A small alanine on a leucine-rich helix marks this binding site, leaving room among the bulky side chains for a partner to settle in. The target is a putative bacterial transcriptional regulator of the Crp/Fnr family, and the binder is a 67-residue miniprotein with three helices.

Target sequence: MNNIPWHDIAIFTDMPDADIDKVQKIFSTLKVERGEKIINEGDLGDEMFVLVSGRVRITKSMIIQGMTLPLQELQDTRKVLATLDGSLCPLFGEMALIDRDTRSATVETLEPSEFLVTNRDRFFALVKNEPEIGCHLLTALSRRLAATVRKNNSELVKLTTALALALTRSK

Starting binder: GRKEELFELLELLKVASASDDDPNEFDEKVFSSLDKAIENGEDPDYVYNSIIQVLLLQIKFKLNSHV

Structure prediction before any mutation:
Amino acid sequence: MNNIPWHDIAIFTDMPDADIDKVQKIFSTLKVERGEKIINEGDLGDEMFVLVSGRVRITKSMIIQGMTLPLQELQDTRKVLATLDGSLCPLFGEMALIDRDTRSATVETLEPSEFLVTNRDRFFALVKNEPEIGCHLLTALSRRLAATVRKNNSELVKLTTALALALTRSK
Amino acid sequence: GRKEELFELLELLKVASASDDDPNEFDEKVFSSLDKAIENGEDPDYVYNSIIQVLLLQIKFKLNSHV
Repeated sequence: MNNIPWHDIAIFTDMPDADIDKVQKIFSTLKVERGEKIINEGDLGDEMFVLVSGRVRITKSMIIQGMTLPLQELQDTRKVLATLDGSLCPLFGEMALIDRDTRSATVETLEPSEFLVTNRDRFFALVKNEPEIGCHLLTALSRRLAATVRKNNSELVKLTTALALALTRSK
Repeated sequence: GRKEELFELLELLKVASASDDDPNEFDEKVFSSLDKAIENGEDPDYVYNSIIQVLLLQIKFKLNSHV
């Protein structure tokens, strides 16, 4: 934990060092070899991760139920959603931490990687025991989620408008 | 093959929908590609059925994509 750039992690950027000392106690380190799946799509999970070194690939199964040709040919393939690099200290999995649900994607290491890991129980114990730190963390997570919602809504508007136009032109 | 063409179309929609383009720029990119395919001899029914299904699939991915 001594060499972790805590302020490069998005939810800790503005946190005083004394508060970071308390937060780091809820994290453990996880070292994973190349080619390991640390999150499996469909599993129930309660962990949040930060990638501090290495690289991961995020994939999702192509689910084509109720569609016709030509998309049936995609049924057994996986879509690559993103590649994350530890040099950026990306945070992921926070949705399962806050709102227990099944994992929506698979995360696999592309090289030897190191993570910081916490879970729902440890996170909310910190929130209970250190409510000022908890307020800061929940505010930061809420802002991340709000930004994600706004981005997703913008993309959905584009896609649904294009769908309406395609249906009109196909007549 | 048709599988590679569908992956290319999915990737085009992913990149274009995530861009800062306004809705009119996005529509132009998508539909100019379709018009070009039809001008090059593709069956218009196949082209429109394909894009409709790809758009539905991309919408489904966007609704369910979070880690």

That alanine is the target's A162, with L159, L163, L165 and A166 nearby. The site also takes in a loop around target I64 to L71 and strands carrying M62 and K79. All structures here, and every gain, loss or tie, come from computation rather than measurement. Mutations are always in the binder, and each trial starts from the best design so far, called the template.

## Trial 1: F31E

With F31E, predicted binding is weaker. F31, on the binder's second helix, lies against target A162, L165, A166 and R169, whereas the glutamate reaches only L165. It forms no salt bridge with R169, so the likely cost is replacing a broad nonpolar surface with an uncompensated charge. F31 stays.

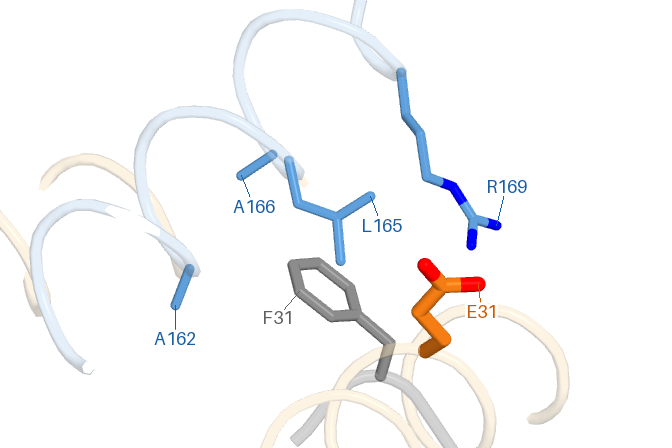
F31E, with the old side chain in gray, the new one in orange, and target A162, L165, A166 and R169 in blue. In every panel, a dashed line is a polar contact in that particular model; the text counts only contacts that most of the models share.

## Trial 2: L55V

L55V is computed to be unfavorable. Leucine at this third-helix position contacts target A162 and L163. Valine keeps L163 and picks up L159 but loses A162, and binder Y48 also loses its contact with target A166. The shorter, beta-branched side chain probably fills the space beside the alanine less well, and the template keeps leucine.

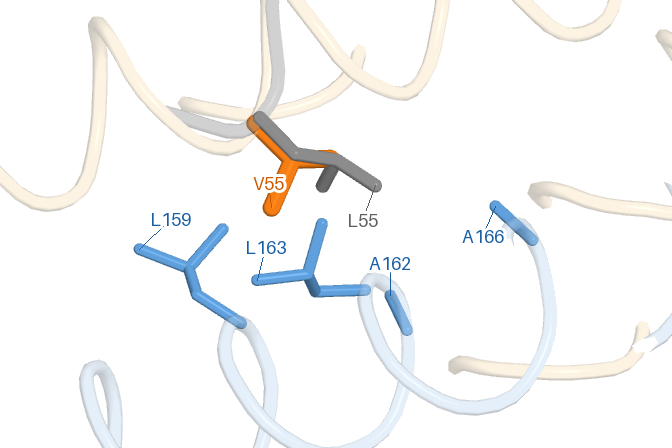
L55V beside target L159, A162, L163 and A166.

## Trial 3: D27Y, L56F, K60L

Together, D27Y, L56F and K60L leave predicted binding about where it was. On the second helix, position 27 trades target L165 for K158, T161 and A162. On the third, position 56 moves from target L163 to M67, and position 60 goes from grazing I63 to resting against I64. Meanwhile, binder F26 loses target A162. Gains and losses may be cancelling, and none of the three is retained.

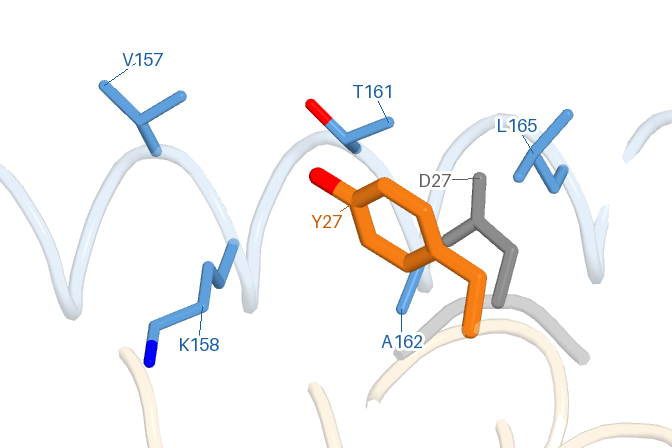
D27Y near target V157, K158, T161, A162 and L165.

## Trial 4: L55K

L55K makes the modelled interaction much weaker. The leucine's contacts with target A162 and L163 have no counterpart to inspect, because the calculation cannot place this variant reliably. A plausible explanation is that lysine would bury a charge in a nonpolar patch. The mutation is dropped.

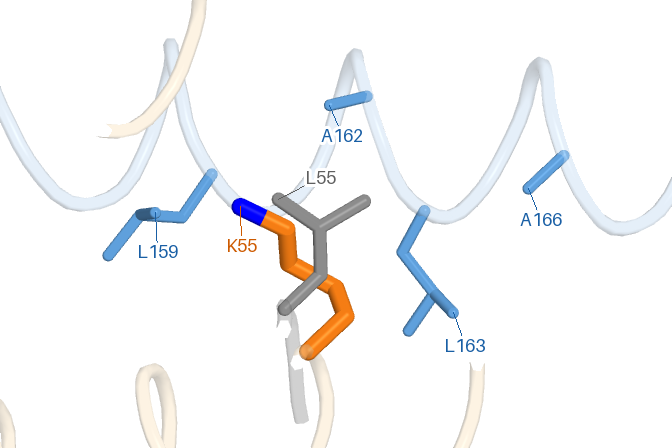
L55K with target L159, A162, L163 and A166.

## Trial 5: D20E

D20E is predicted to be harmless, with no benefit either. Both acids sit in the loop after the binder's first helix and only brush target K158. The extra methylene creates no salt bridge, and the template is unchanged.

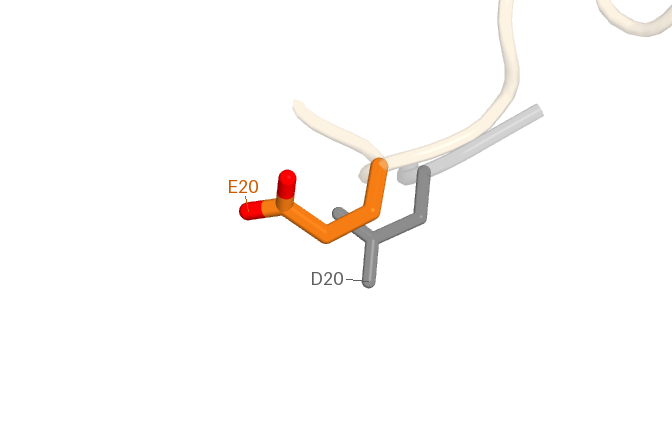
D20E, with no target residue close enough to be drawn.

## Trial 6: S17W

S17W is favored by the calculation. The serine, on the first helix, contacts target E155 and L159 and hydrogen bonds to K158 through its backbone. The tryptophan makes only glancing contact with K79 and L159, and the binder shifts its pose. Binder L6 leaves target P70 and L71, while binder L9 arrives at A166 and L12 at A162 and L165.

The gain therefore seems to come from the new arrangement, which lays first-helix leucines on the target helix, more than from the indole's own contacts. This design becomes the template.

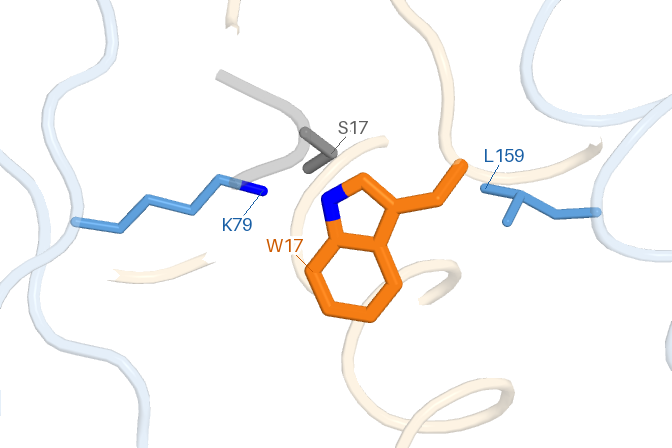
S17W near target K79 and L159, with the old binder laid onto the new pose.

## Trial 7: L63M

Predicted binding holds steady with L63M. Near the end of the third helix, leucine and methionine both lean on target L156. They are similar in size and both nonpolar, which fits an even exchange. The template keeps L63.

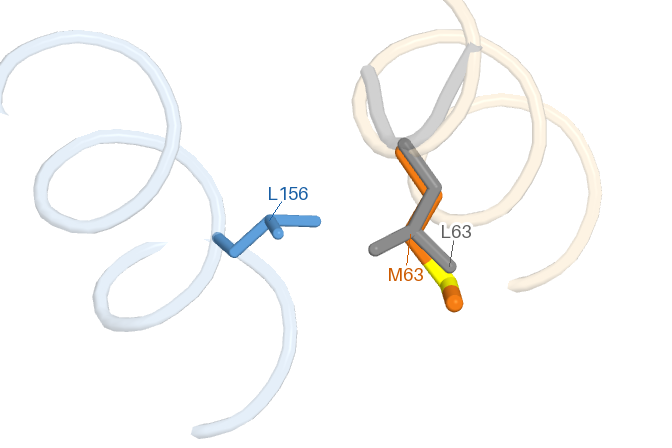
L63M next to target L156.

## Trial 8: Q53M

The calculation disfavors Q53M. Glutamine on the third helix contacts target M67, and methionine adds P70. The neighborhood also rearranges: binder Y46 and S50 gain target P70, but A37 loses it, K29 loses L74 and V54 loses L71. These exchanges do not clearly explain the decline, though they show that an added hydrophobic contact need not help. Q53 stays.

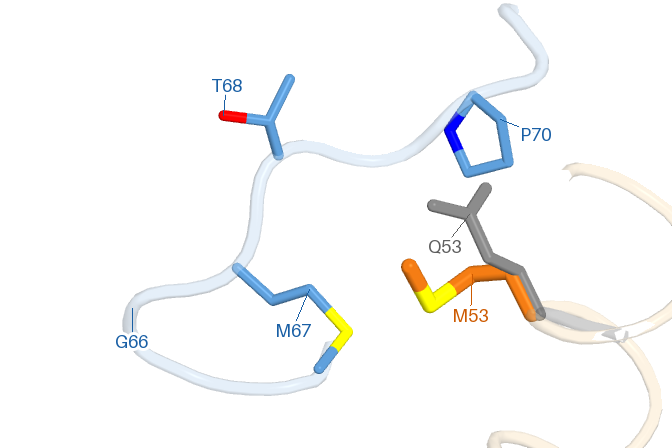
Q53M beside target G66, M67, T68 and P70.

## Trial 9: D22Y, V54L, I59Y

The modelled interaction gets far weaker with D22Y, V54L and I59Y. Loop position 22 has no consistent target contact as either residue. On the third helix, position 54 gives up target L71 and only skims L69, while position 59 exchanges L159 and T160 for L156. Binder L12 also loses target A162.

Larger side chains may fit poorly on this face of the helix, but the trial cannot single out one mutation. All three are discarded.

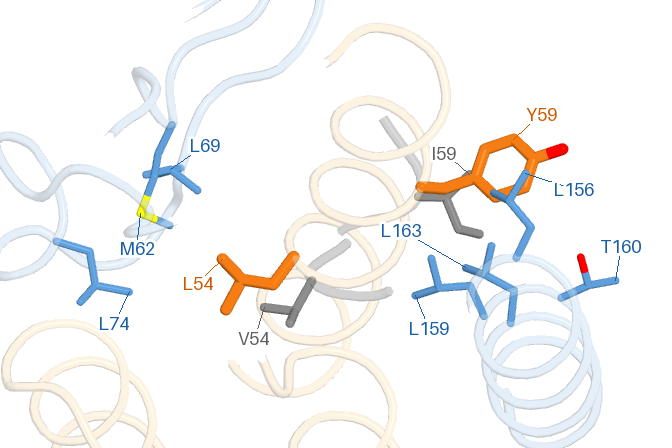
I59Y and V54L among target M62, L69, L74, L156, L159, T160 and L163.

## Trial 10: W17S, D22E, L63K

With W17S, D22E and L63K, predicted binding is stronger. The restored serine just grazes target L159, E22 has no consistent target contact, and K63 rests on target L156 as leucine did, presumably through the hydrocarbon part of its side chain. Elsewhere, binder L9 gains target R169, Y46 gains P70 and S65 gains L81, while V54 loses L71.

The mutated residues' contacts do not explain the gain, and none can be credited alone. L9 and L12 remain on the target helix, so the modelled arrangement does not need the tryptophan here. All three mutations enter the template.

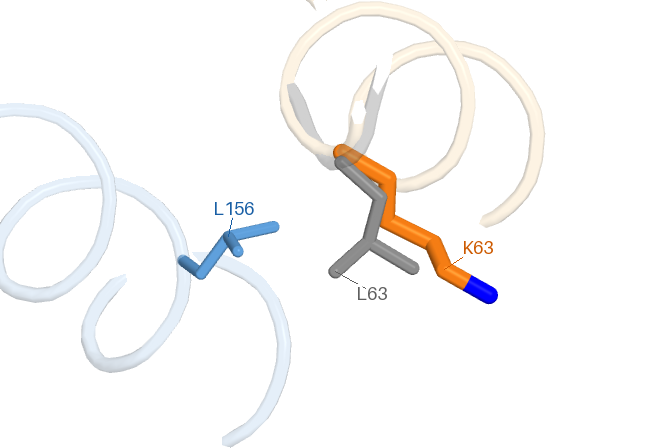
L63K next to target L156.

## Trial 11: L57A

L57A is predicted to be helpful. Despite being much smaller, alanine keeps the leucine's contacts with target M62 and I64. Its third-helix neighbors gain partners: Q53 reaches target Q65, V54 reaches I64 and Q58 reaches M62, although binder Y46 loses P70. Removing bulk probably lets the helix sit closer to this strand and loop. A57 is carried forward.

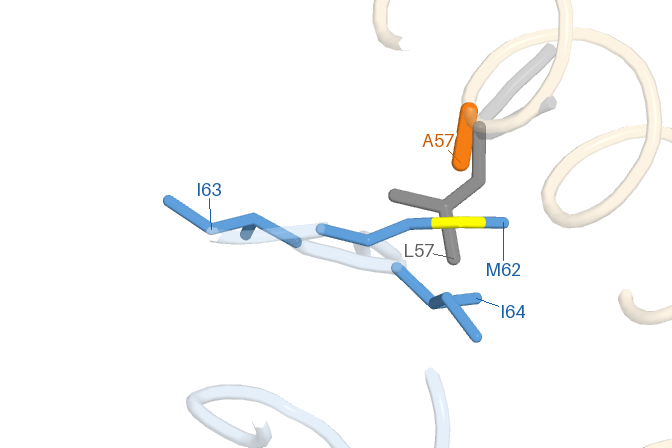
L57A beside target M62, I63 and I64.

## Trial 12: F26Q, A57R, F61I

The combination of F26Q, A57R and F61I is computed to be unfavorable. F26, on the second helix, covers target M62, I64, T77 and K79. Glutamine keeps only K79 of these, adding hydrogen bonds to D76 and the backbone of R78 and V80. R57 retains target M62 and I64 and bonds to the backbone of L74. On the third helix, I61 loses the phenylalanine's contact with target L81 and its backbone hydrogen bond to K60.

The new hydrogen bonds may not repay the lost aromatic packing, and bulk at 57 could also contribute. The template stands.

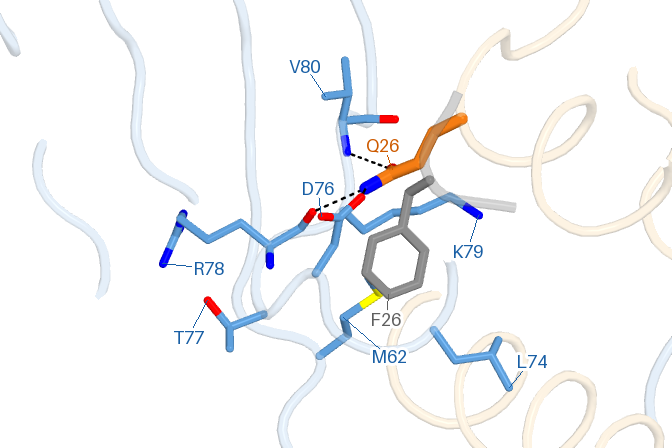
F26Q with target M62, L74, D76, T77, R78, K79 and V80.

## Trial 13: L55F

L55F is neutral in the calculation. Phenylalanine keeps target A162 and L163 and extends to A166, but binder L12 loses L165 and L56 loses L163. Taken with valine and lysine, tried in the earlier pose, this suggests that position 55 needs a nonpolar side chain with at least leucine's reach. Extra size brings no net gain, so L55 remains.

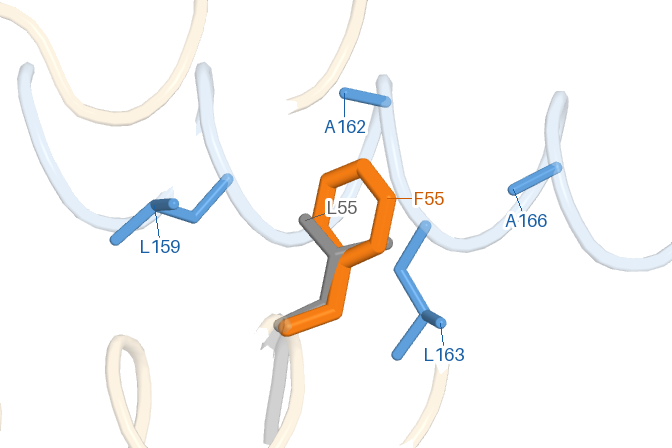
L55F beside target L159, A162, L163 and A166.

## Trial 14: A16W, N24W, A57I

Predicted binding is much weaker with A16W, N24W and A57I. On the first helix, position 16 moves from target L159 to K158, T161 and A162, while binder L12 loses A162 and L165 and L9 loses R169. In the loop, W24 keeps target K79 but lacks the asparagine's hydrogen bond to the V80 backbone. I57 holds target M62 and loses I64.

Crowding is a reasonable guess, since all three side chains grow, but their effects cannot be separated. None is kept.

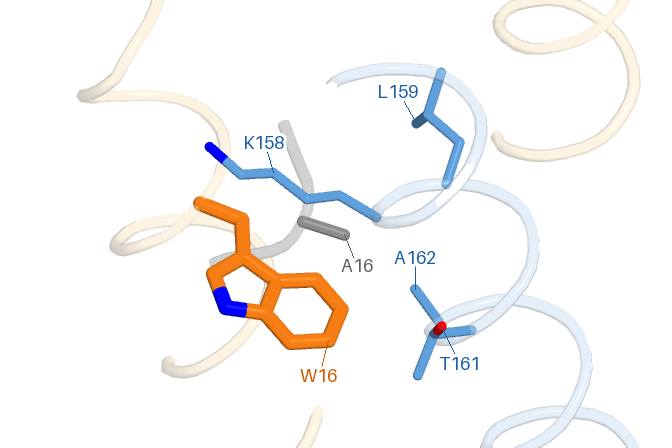
A16W near target K158, L159, T161 and A162.

## Trial 15: H66N

H66N makes no real difference to the modelled interaction. In the binder's tail, asparagine loses the histidine's contact with target M95 but preserves the backbone hydrogen bond to S104. The ring appears to contribute little, and the template keeps H66.

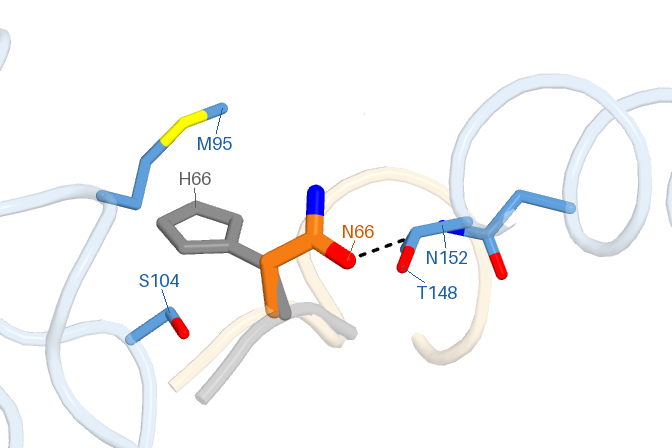
H66N among target M95, S104, T148 and N152.

## Trial 16: F61W

For F61W, the calculation gives roughly a tie. Tryptophan keeps the contacts with target K60, M62, K79 and L81, and adds V80 and another hydrogen bond to K60. Binder Y46 loses a hydrogen bond to target T68. Either aromatic ring seems to cover this surface adequately, and F61 stays.

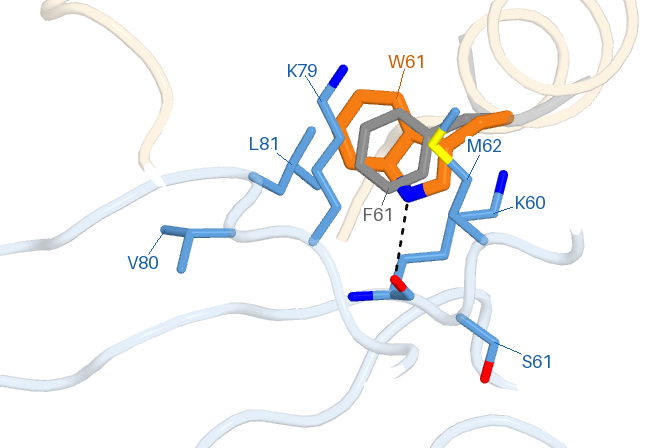
F61W with target K60, S61, M62, K79, V80 and L81.

## What the target wants

The best design is the one from trial 11, whose predicted binding is far stronger than the starting binder's. It carries D22E, L57A and L63K, and its interface is modelled with confidence.

Final binder: GRKEELFELLELLKVASASDDEPNEFDEKVFSSLDKAIENGEDPDYVYNSIIQVLLAQIKFKKNSHV

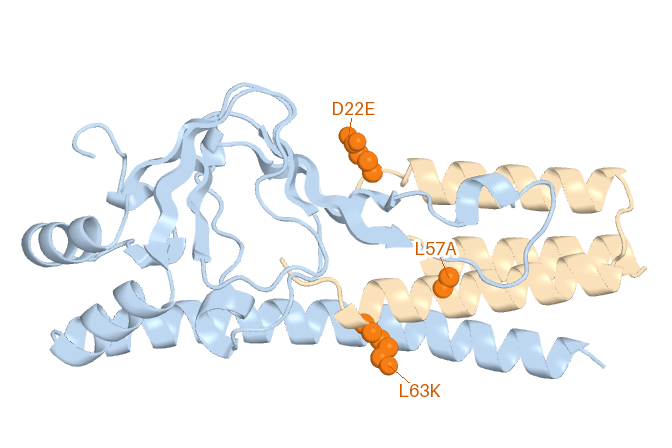
The final complex, with the target in pale blue, the binder in pale orange, and side chains that differ from the start as orange spheres.

The predictions favor nonpolar coverage of the target helix from L159 to L167, supplied by binder L9, L12, A16, I52, L55, L56 and I59. Position 55 has the clearest requirement: leucine or phenylalanine suits it, while valine and especially lysine do not. Against target M62 and I64, alanine at 57 is preferred to leucine. Aromatic residues at binder 26 and 61 cover the surface around target M62 and K79, although the case for needing them rests on a combined trial.

Polar contacts border these patches. In the final model, binder E8, D27 and K62 form salt bridges with target R169, K79 and E155, respectively, and the tail's backbone bonds to S104 and G93. None of these was tested by removing it. Binder positions 20, 63 and 66 tolerate the substitutions tried.

The calculations argue against putting charge into the nonpolar patch around target A162, against methionine in place of binder Q53, and against enlarging several interface residues at once. They favor side chains that fit while leaving their neighbors' contacts in place, even when that means a smaller residue.